The target was Pseudo histidine-containing phosphotransfer protein 5, from Poaceae, the grass family.

Target sequence: MEYGNLRRQAASLKKSLFDQGYLDEQFCQVEDLQDEANPNFAEEVVSLFFKDSTRVMLNFEQAIEKHPKDFARWDTHMQQLKGSCSSIGASRVKNECTSFRNFCGEENAEGCTRSFQKVKREHAVLRQKWESYFQLLRQAGPAGTATRPAGK

Starting binder sequence: SRSSRRLIRRIRRFLNRFRAAFDDDDDRFGYRFFLAVLLRLLAARSSGDDDADEIEELKDEIRAILAALNQ

Predicted complex (target, then binder):
Amino acid sequence: MEYGNLRRQAASLKKSLFDQGYLDEQFCQVEDLQDEANPNFAEEVVSLFFKDSTRVMLNFEQAIEKHPKDFARWDTHMQQLKGSCSSIGASRVKNECTSFRNFCGEENAEGCTRSFQKVKREHAVLRQKWESYFQLLRQAGPAGTATRPAGK
Amino acid sequence: SRSSRRLIRRIRRFLNRFRAAFDDDDDRFGYRFFLAVLLRLLAARSSGDDDADEIEELKDEIRAILAALNQ
């Protein structure tokens, strides 16, 4: 990856996201919908995901305050977030959503609180890493300059 | 156009895989987000495209799935 190849840097970053469990194979399927006629699809999907997931998490924080120990209501919010993560391959955030939902089933409010803090942390870390990935891709420019942008 | 036909085929392939896992996927309700994103993407393509009828059929398929998920 030695200097001057932004596409190689982007590929390396994406590989590390898979290796560290931040992404799973579903993200590859999201990227597969992108092509020359639709060159910004994956970035657009990720941008919309963060707008939606941030709204869901904000609504959930209000639900915790207004409906203390309403584990069924809390679980419904996390089911939505978990599924949104599944749909785009955000596996680390998804797994922490699962941990939260397990604590809901146990009616363990302290476990729920700790797990939600981890959900927020993993969500913020993933946002930063995905932004870095797409920034590298934008700086590299269109792949039509003779190389195949396998992006894997 | 050829690009629109490729997009339509790729989205149909995704929807077929999604339907195949429908009953076994506890997370299917969260796919409402991604299905809504697909509708938005397809709506941006409907103007002036030779494949407008196929695009509208695909949008109707996605709407039917969303309706089933919202019950």

The structures and the outcomes below were all computed with a structure prediction model, and no experiment has confirmed any of them.

One candidate carried the substitution F34W in helix 2 of the binder. In the parent sequence, F34 sat in a largely greasy patch of the target, against V30, L33, V45 and S87. The calculation disfavored the change, and the parent sequence was kept. W34 held all four of those contacts, added F41 and formed a hydrogen bond to the backbone of the target's S87. Elsewhere, however, the binder's D27 lost its salt bridge with K82, and Y31 no longer packed against S86. The larger indole may have fitted its own pocket only at its neighbours' expense.

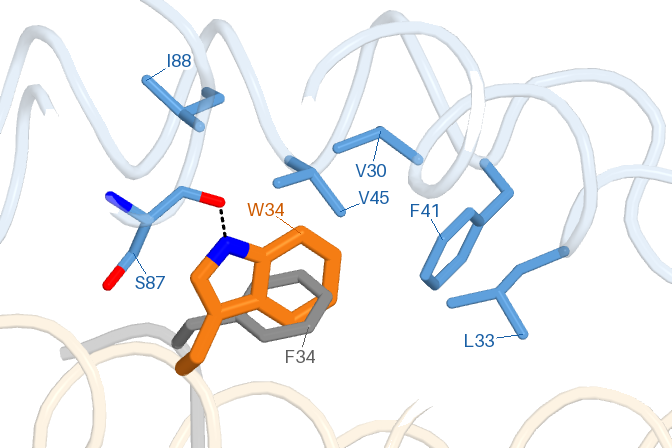
Close-up of F34W, with the old side chain in gray, the new one in orange and target residues including V30, L33, F41, V45 and S87 in blue. Here and below, any dashes link polar atoms that lie close in one sampled model; the text follows the consensus of the predictions, so the two can differ.

The substitution F14Y added a hydroxyl group to a helix 1 ring that made only marginal contact with the target's Q26. Computed binding stayed level, so the parent sequence did not change. Y14 was modelled with hydrogen bonds to Q26 and to the backbone of S87, both within reach of its new polar group. Why two added bonds brought no predicted gain is not clear from the contacts.

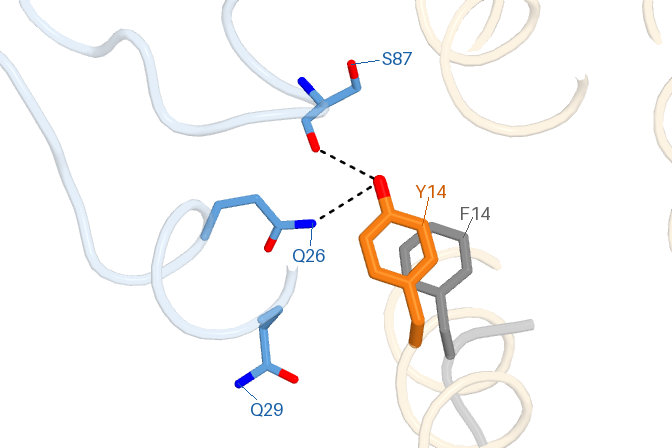
Close-up of F14Y, with the target's Q26, Q29 and S87.

In L7Q, a polar side chain of similar length replaced a leucine near the start of helix 1, where L7 just grazed the target's L33. The candidate ranked about even with the parent sequence, which was retained. Q7 formed a hydrogen bond to the backbone of L33. Around it, the binder's I11 came to pack on L33 and D26 bonded to Q79, while R17 lost its hydrogen bond to Q29 and F34 its contact with V45. These gains and losses may roughly have cancelled.

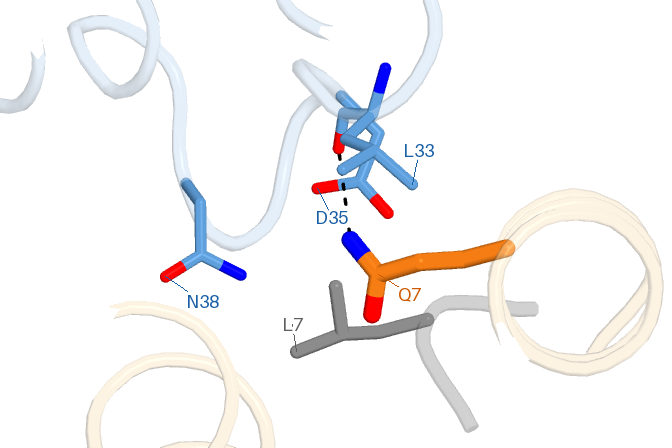
Close-up of L7Q, with the target's L33, D35 and N38.

Position 34 was varied again with F34S, which put a small polar side chain where the phenylalanine had packed on the target's V30, L33, V45 and S87. Computed binding went down sharply, and the parent sequence stood. The model no longer settled on a reliable placement of the binder, so no contacts can be read for S34. Serine is too small and too polar to replace the greasy surface of a phenyl ring, which probably accounts for much of the loss. Together with F34W, this suggests a site that needs an aromatic ring but gains nothing from a larger one.

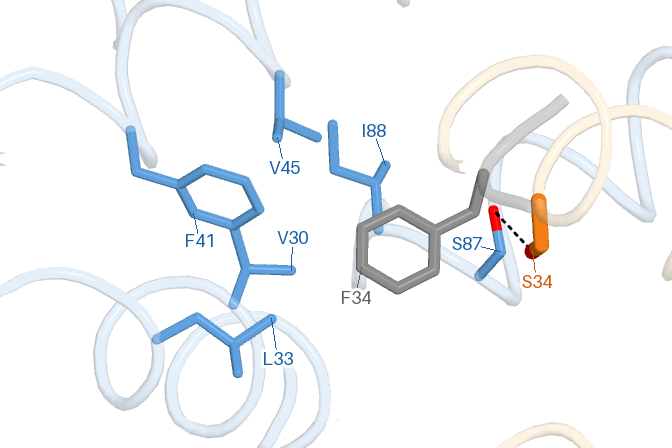
Close-up of F34S, with target residues including V30, L33, F41, V45 and S87.

The next candidate, L38Y, changed a helix 2 leucine that made only slight contact with the target's L33. It ranked far lower than the parent sequence, which was left as it was. Once more the predicted complex lost its definition, and the new contacts are unknown. Tyrosine is both bulkier than leucine and partly polar, and either property could be unwelcome here; this candidate alone cannot separate them.

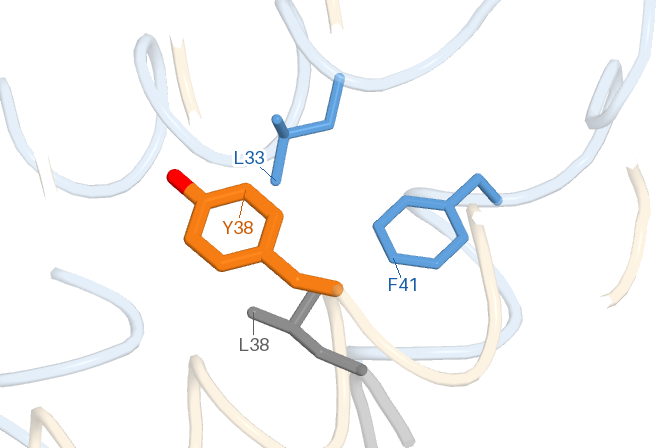
Close-up of L38Y, with the target's L33 and F41.

R10K exchanged one positively charged side chain for another in helix 1. R10 had packed on the target's D32 and made a hydrogen bond to that residue's backbone. The calculation favored the lysine, and R10K was carried forward into a new parent sequence. K10 kept both interactions, packed on L33 as well, and gained a salt bridge with D32. The binder's D26 also picked up a hydrogen bond to Q79, although F34 lost its contact with V45. The likeliest reason for the gain is the better use of lysine's positive charge against the acidic D32.

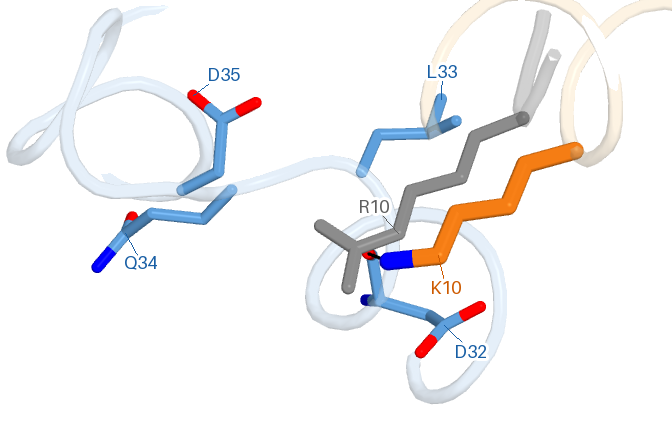
Close-up of R10K, with the target's D32, L33, Q34 and D35.

With K10 in place, position 38 was varied once more, this time as L38D. The leucine still did little more than brush the target's L33. Predicted binding fell steeply, and the parent sequence was unchanged. No dependable arrangement of the two chains emerged, so the partners of D38 cannot be named. A negative charge is a poor match for a hydrophobic neighbour such as L33, which offers it no compensation.

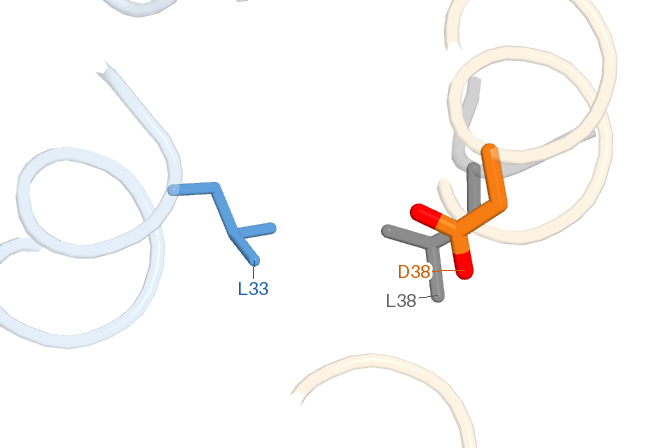
Close-up of L38D, with the target's L33.

F29L replaced an aromatic ring near the start of helix 2 with a smaller, branched side chain. F29 had lain at the margin of the interface, lightly touching the target's Q79 and Q80. The candidate ranked lower, and F29 was retained. L29 kept only a faint contact with Q79, and the nearby D26 lost both its packing and its hydrogen bond to that same glutamine. The phenyl ring may have helped to hold this end of the helix in place, even though its own contacts were slight.

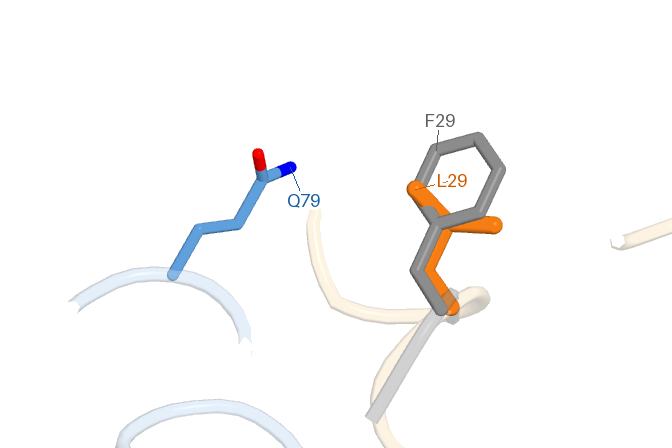
Close-up of F29L, with the target's Q79.

V37A trimmed a helix 2 side chain that packed on the target's F41. The calculation favored this substitution, and A37 joined K10 in the parent sequence. The smaller residue still packed on F41. Meanwhile the binder's F33 gained contacts with S84 and S87, and F34 recovered its contact with V45. A plausible reading is that less bulk at position 37 let the neighbouring aromatic residues settle closer to the target.

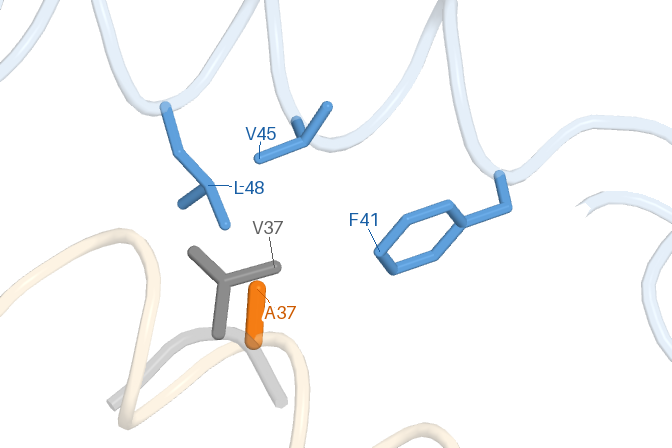
Close-up of V37A, with the target's F41, V45 and L48.

In F18L, a helix 1 phenylalanine with no steady contact to the target gave way to leucine. Computed binding went down, and the parent sequence kept F18. L18 made no steady contact either, yet three interactions in helix 2 disappeared: D27 with S86, the hydrogen bond from R32 to Q80, and F33 with S87. Since position 18 does not itself meet the target, any effect must be indirect. The ring may support the binder's own packing, but the contacts do not prove it.

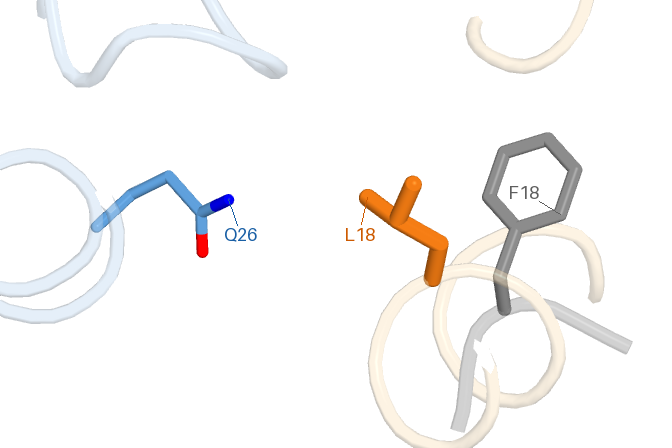
Close-up of F18L, with the target's Q26.

D25E lengthened an acidic side chain in the loop just before helix 2. D25 had no steady contact with the target. The calculation disfavored the glutamate, and the parent sequence was retained. E25 also found no steady partner, but the acidic residues around it were rearranged. D24 took up a salt bridge with the target's R101 while D26 lost its own, and D27 lost its packing on and hydrogen bond to S86. The charge was the same, so the extra length is the probable source of the disturbance.

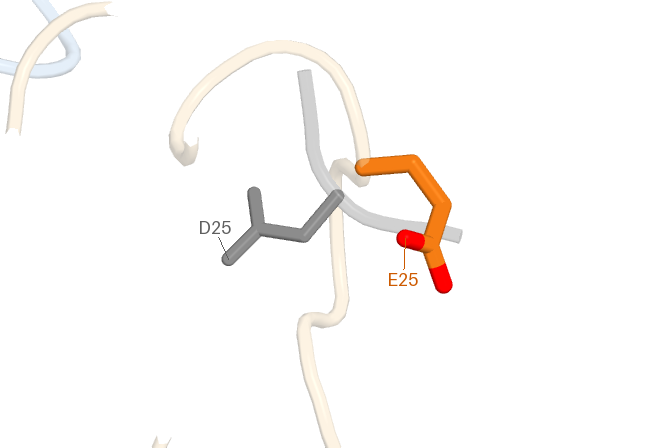
Close-up of D25E, where no target residue is close enough to be drawn.

S3Q placed a longer polar side chain near the beginning of helix 1, where S3 had come only just within range of the target's D35. The result was a tie, and the parent sequence was not altered. Q3 packed more fully on D35, as its greater length would allow. Glutamine carries no charge to pair with the aspartate, which may be why the added contact counted for little.

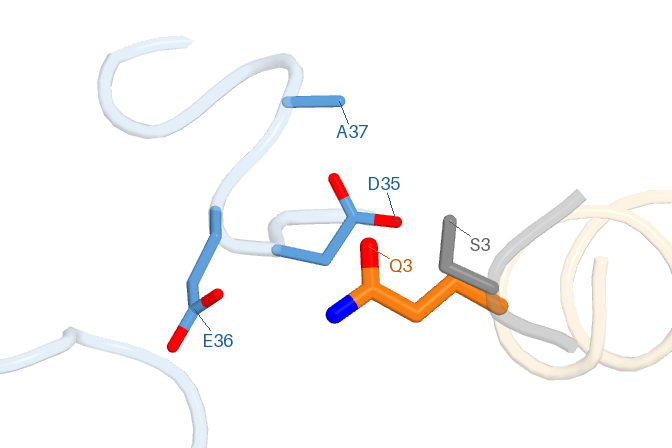
Close-up of S3Q, with the target's D35, E36 and A37.

D27P removed an acidic side chain from the start of helix 2. D27 had packed on the target's K82, G83 and S86, with a salt bridge to K82 and a hydrogen bond to S86. The candidate ranked lower, and D27 stayed. P27 packed only on G83. D25 formed salt bridges with K82 and R101, but D26 lost its salt bridge with R101 and its contacts with Q79. Proline's side chain has neither charge nor hydrogen-bonding group, so it could not replace what the aspartate had supplied.

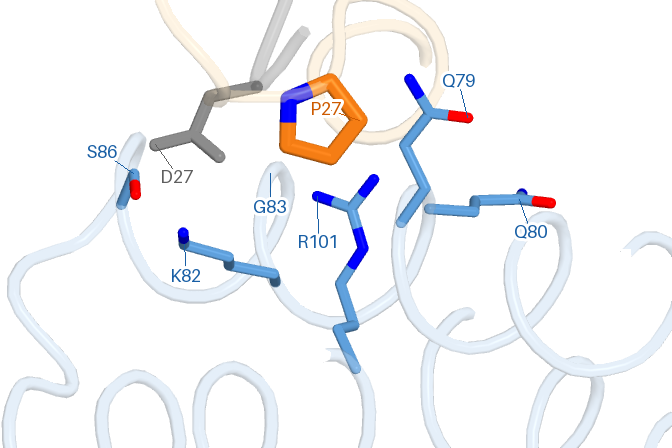
Close-up of D27P, with target residues including Q79, K82, G83, S86 and R101.

L7R returned to position 7 with a positively charged side chain in place of the leucine that skimmed the target's L33. Predicted binding declined, and the parent sequence remained in force. R7 did pack on D35 and form a salt bridge with it. R17 regained its hydrogen bond to Q29, while L38 packed on F41 and L41 on E44. Against these gains, Y31 lost S86, R32 lost its hydrogen bond to Q80, and F33 lost S87. The new charge pair evidently did not make up the difference, though the contacts do not show why.

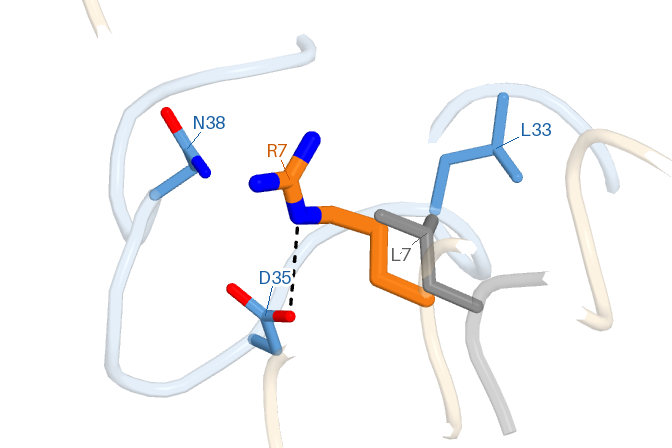
Close-up of L7R, with the target's L33, D35 and N38.

L38F tested a purely hydrophobic ring at position 38, where the leucine now lightly touched both L33 and F41 of the target. The calculation strongly disfavored it, and L38 was kept. F38 packed more firmly on both residues, the binder's F14 reached L33, F33 reached I88, and the backbone of G30 formed a hydrogen bond to S87. At the same time, D27 lost its salt bridge with K82 and its packing on G83 and S86. Polarity cannot be blamed here, so the ring's size is the likelier problem.

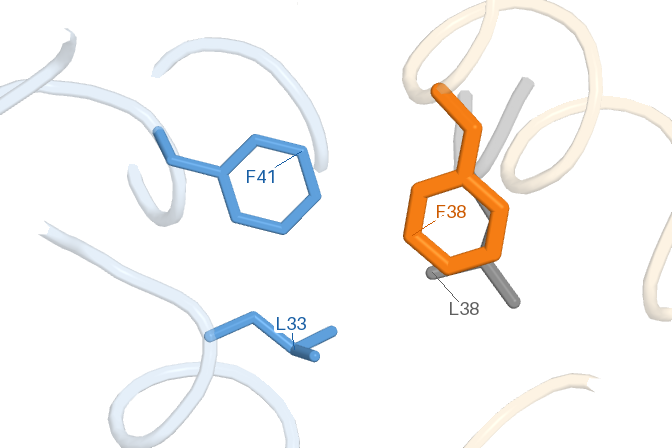
Close-up of L38F, with the target's L33 and F41.

D26Y replaced an acidic side chain near the start of helix 2 with an aromatic one. D26 had formed a salt bridge with the target's R101 and had both packed on and hydrogen-bonded to Q79. Computed binding went down, and D26 was retained. Y26 packed on T76 and Q79, F29 on Q80, Y31 on G83 and F34 on F41. But the link to R101 was gone, and D27 lost its salt bridge with K82, its hydrogen bond to S86 and its packing on G83. Tyrosine brought more surface but no negative charge for these basic residues.

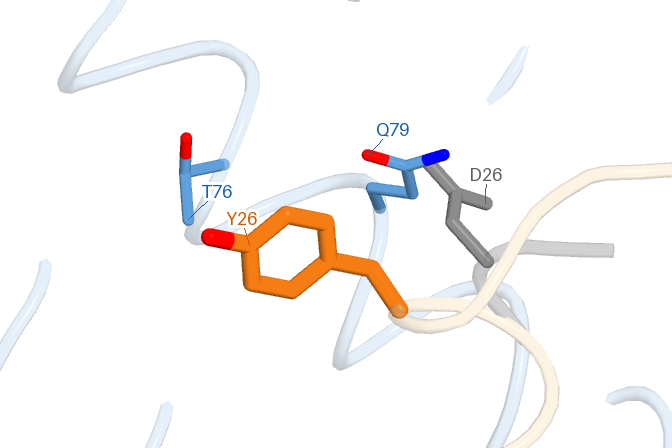
Close-up of D26Y, with the old binder laid onto the new pose and the target's T76 and Q79 drawn.

The best design overall was therefore the starting sequence with two substitutions, R10K and V37A. It was predicted to rank far above the start.

Final binder sequence: SRSSRRLIRKIRRFLNRFRAAFDDDDDRFGYRFFLAALLRLLAARSSGDDDADEIEELKDEIRAILAALNQ

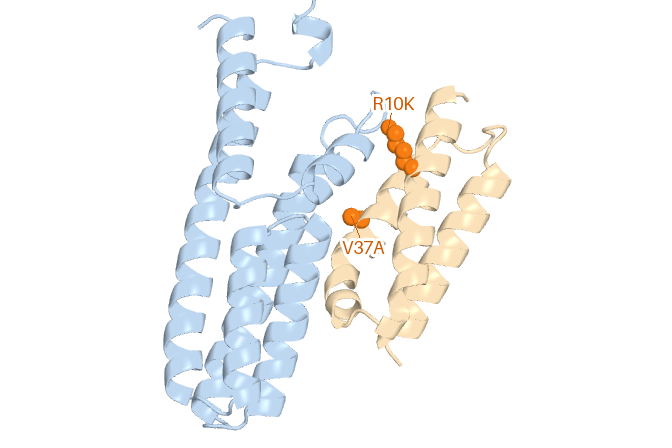
The whole final complex, with the target in pale blue, the binder in pale orange and the side chains that differ from the start as orange spheres.

The predictions favor a binder that meets this target with two kinds of chemistry. The first is hydrophobic. Position 34 calls for phenylalanine against V30, V45 and S87: serine was far too little, and tryptophan was also disfavored. Position 38 calls for leucine, since tyrosine, aspartate and phenylalanine all ranked far lower. Next to it, alanine was preferred to valine at position 37, so bulk is best added sparingly along this face of helix 2. F33 and L41 also make hydrophobic contacts in the final model, but neither was varied.

The second is charge. Lysine at position 10 suits the acidic D32 better than arginine did. At the start of helix 2, aspartates at 26 and 27 face R101 and K82, and replacing either with an uncharged residue was expected to hurt. Even the longer glutamate at position 25, which touches nothing directly, was disfavored.

Some positions matter without much contact of their own. Phenylalanine was preferred to leucine at both 18 and 29, perhaps for indirect support. Others are tolerant: glutamine at position 3 or 7 and tyrosine at 14 left the prediction about level, although arginine at 7 lowered it. The general caution is that a new contact is not a gain in itself. Several disfavored candidates added contacts at the changed site while losing those of D27 or its neighbours, so a substitution is best judged by what the whole interface keeps.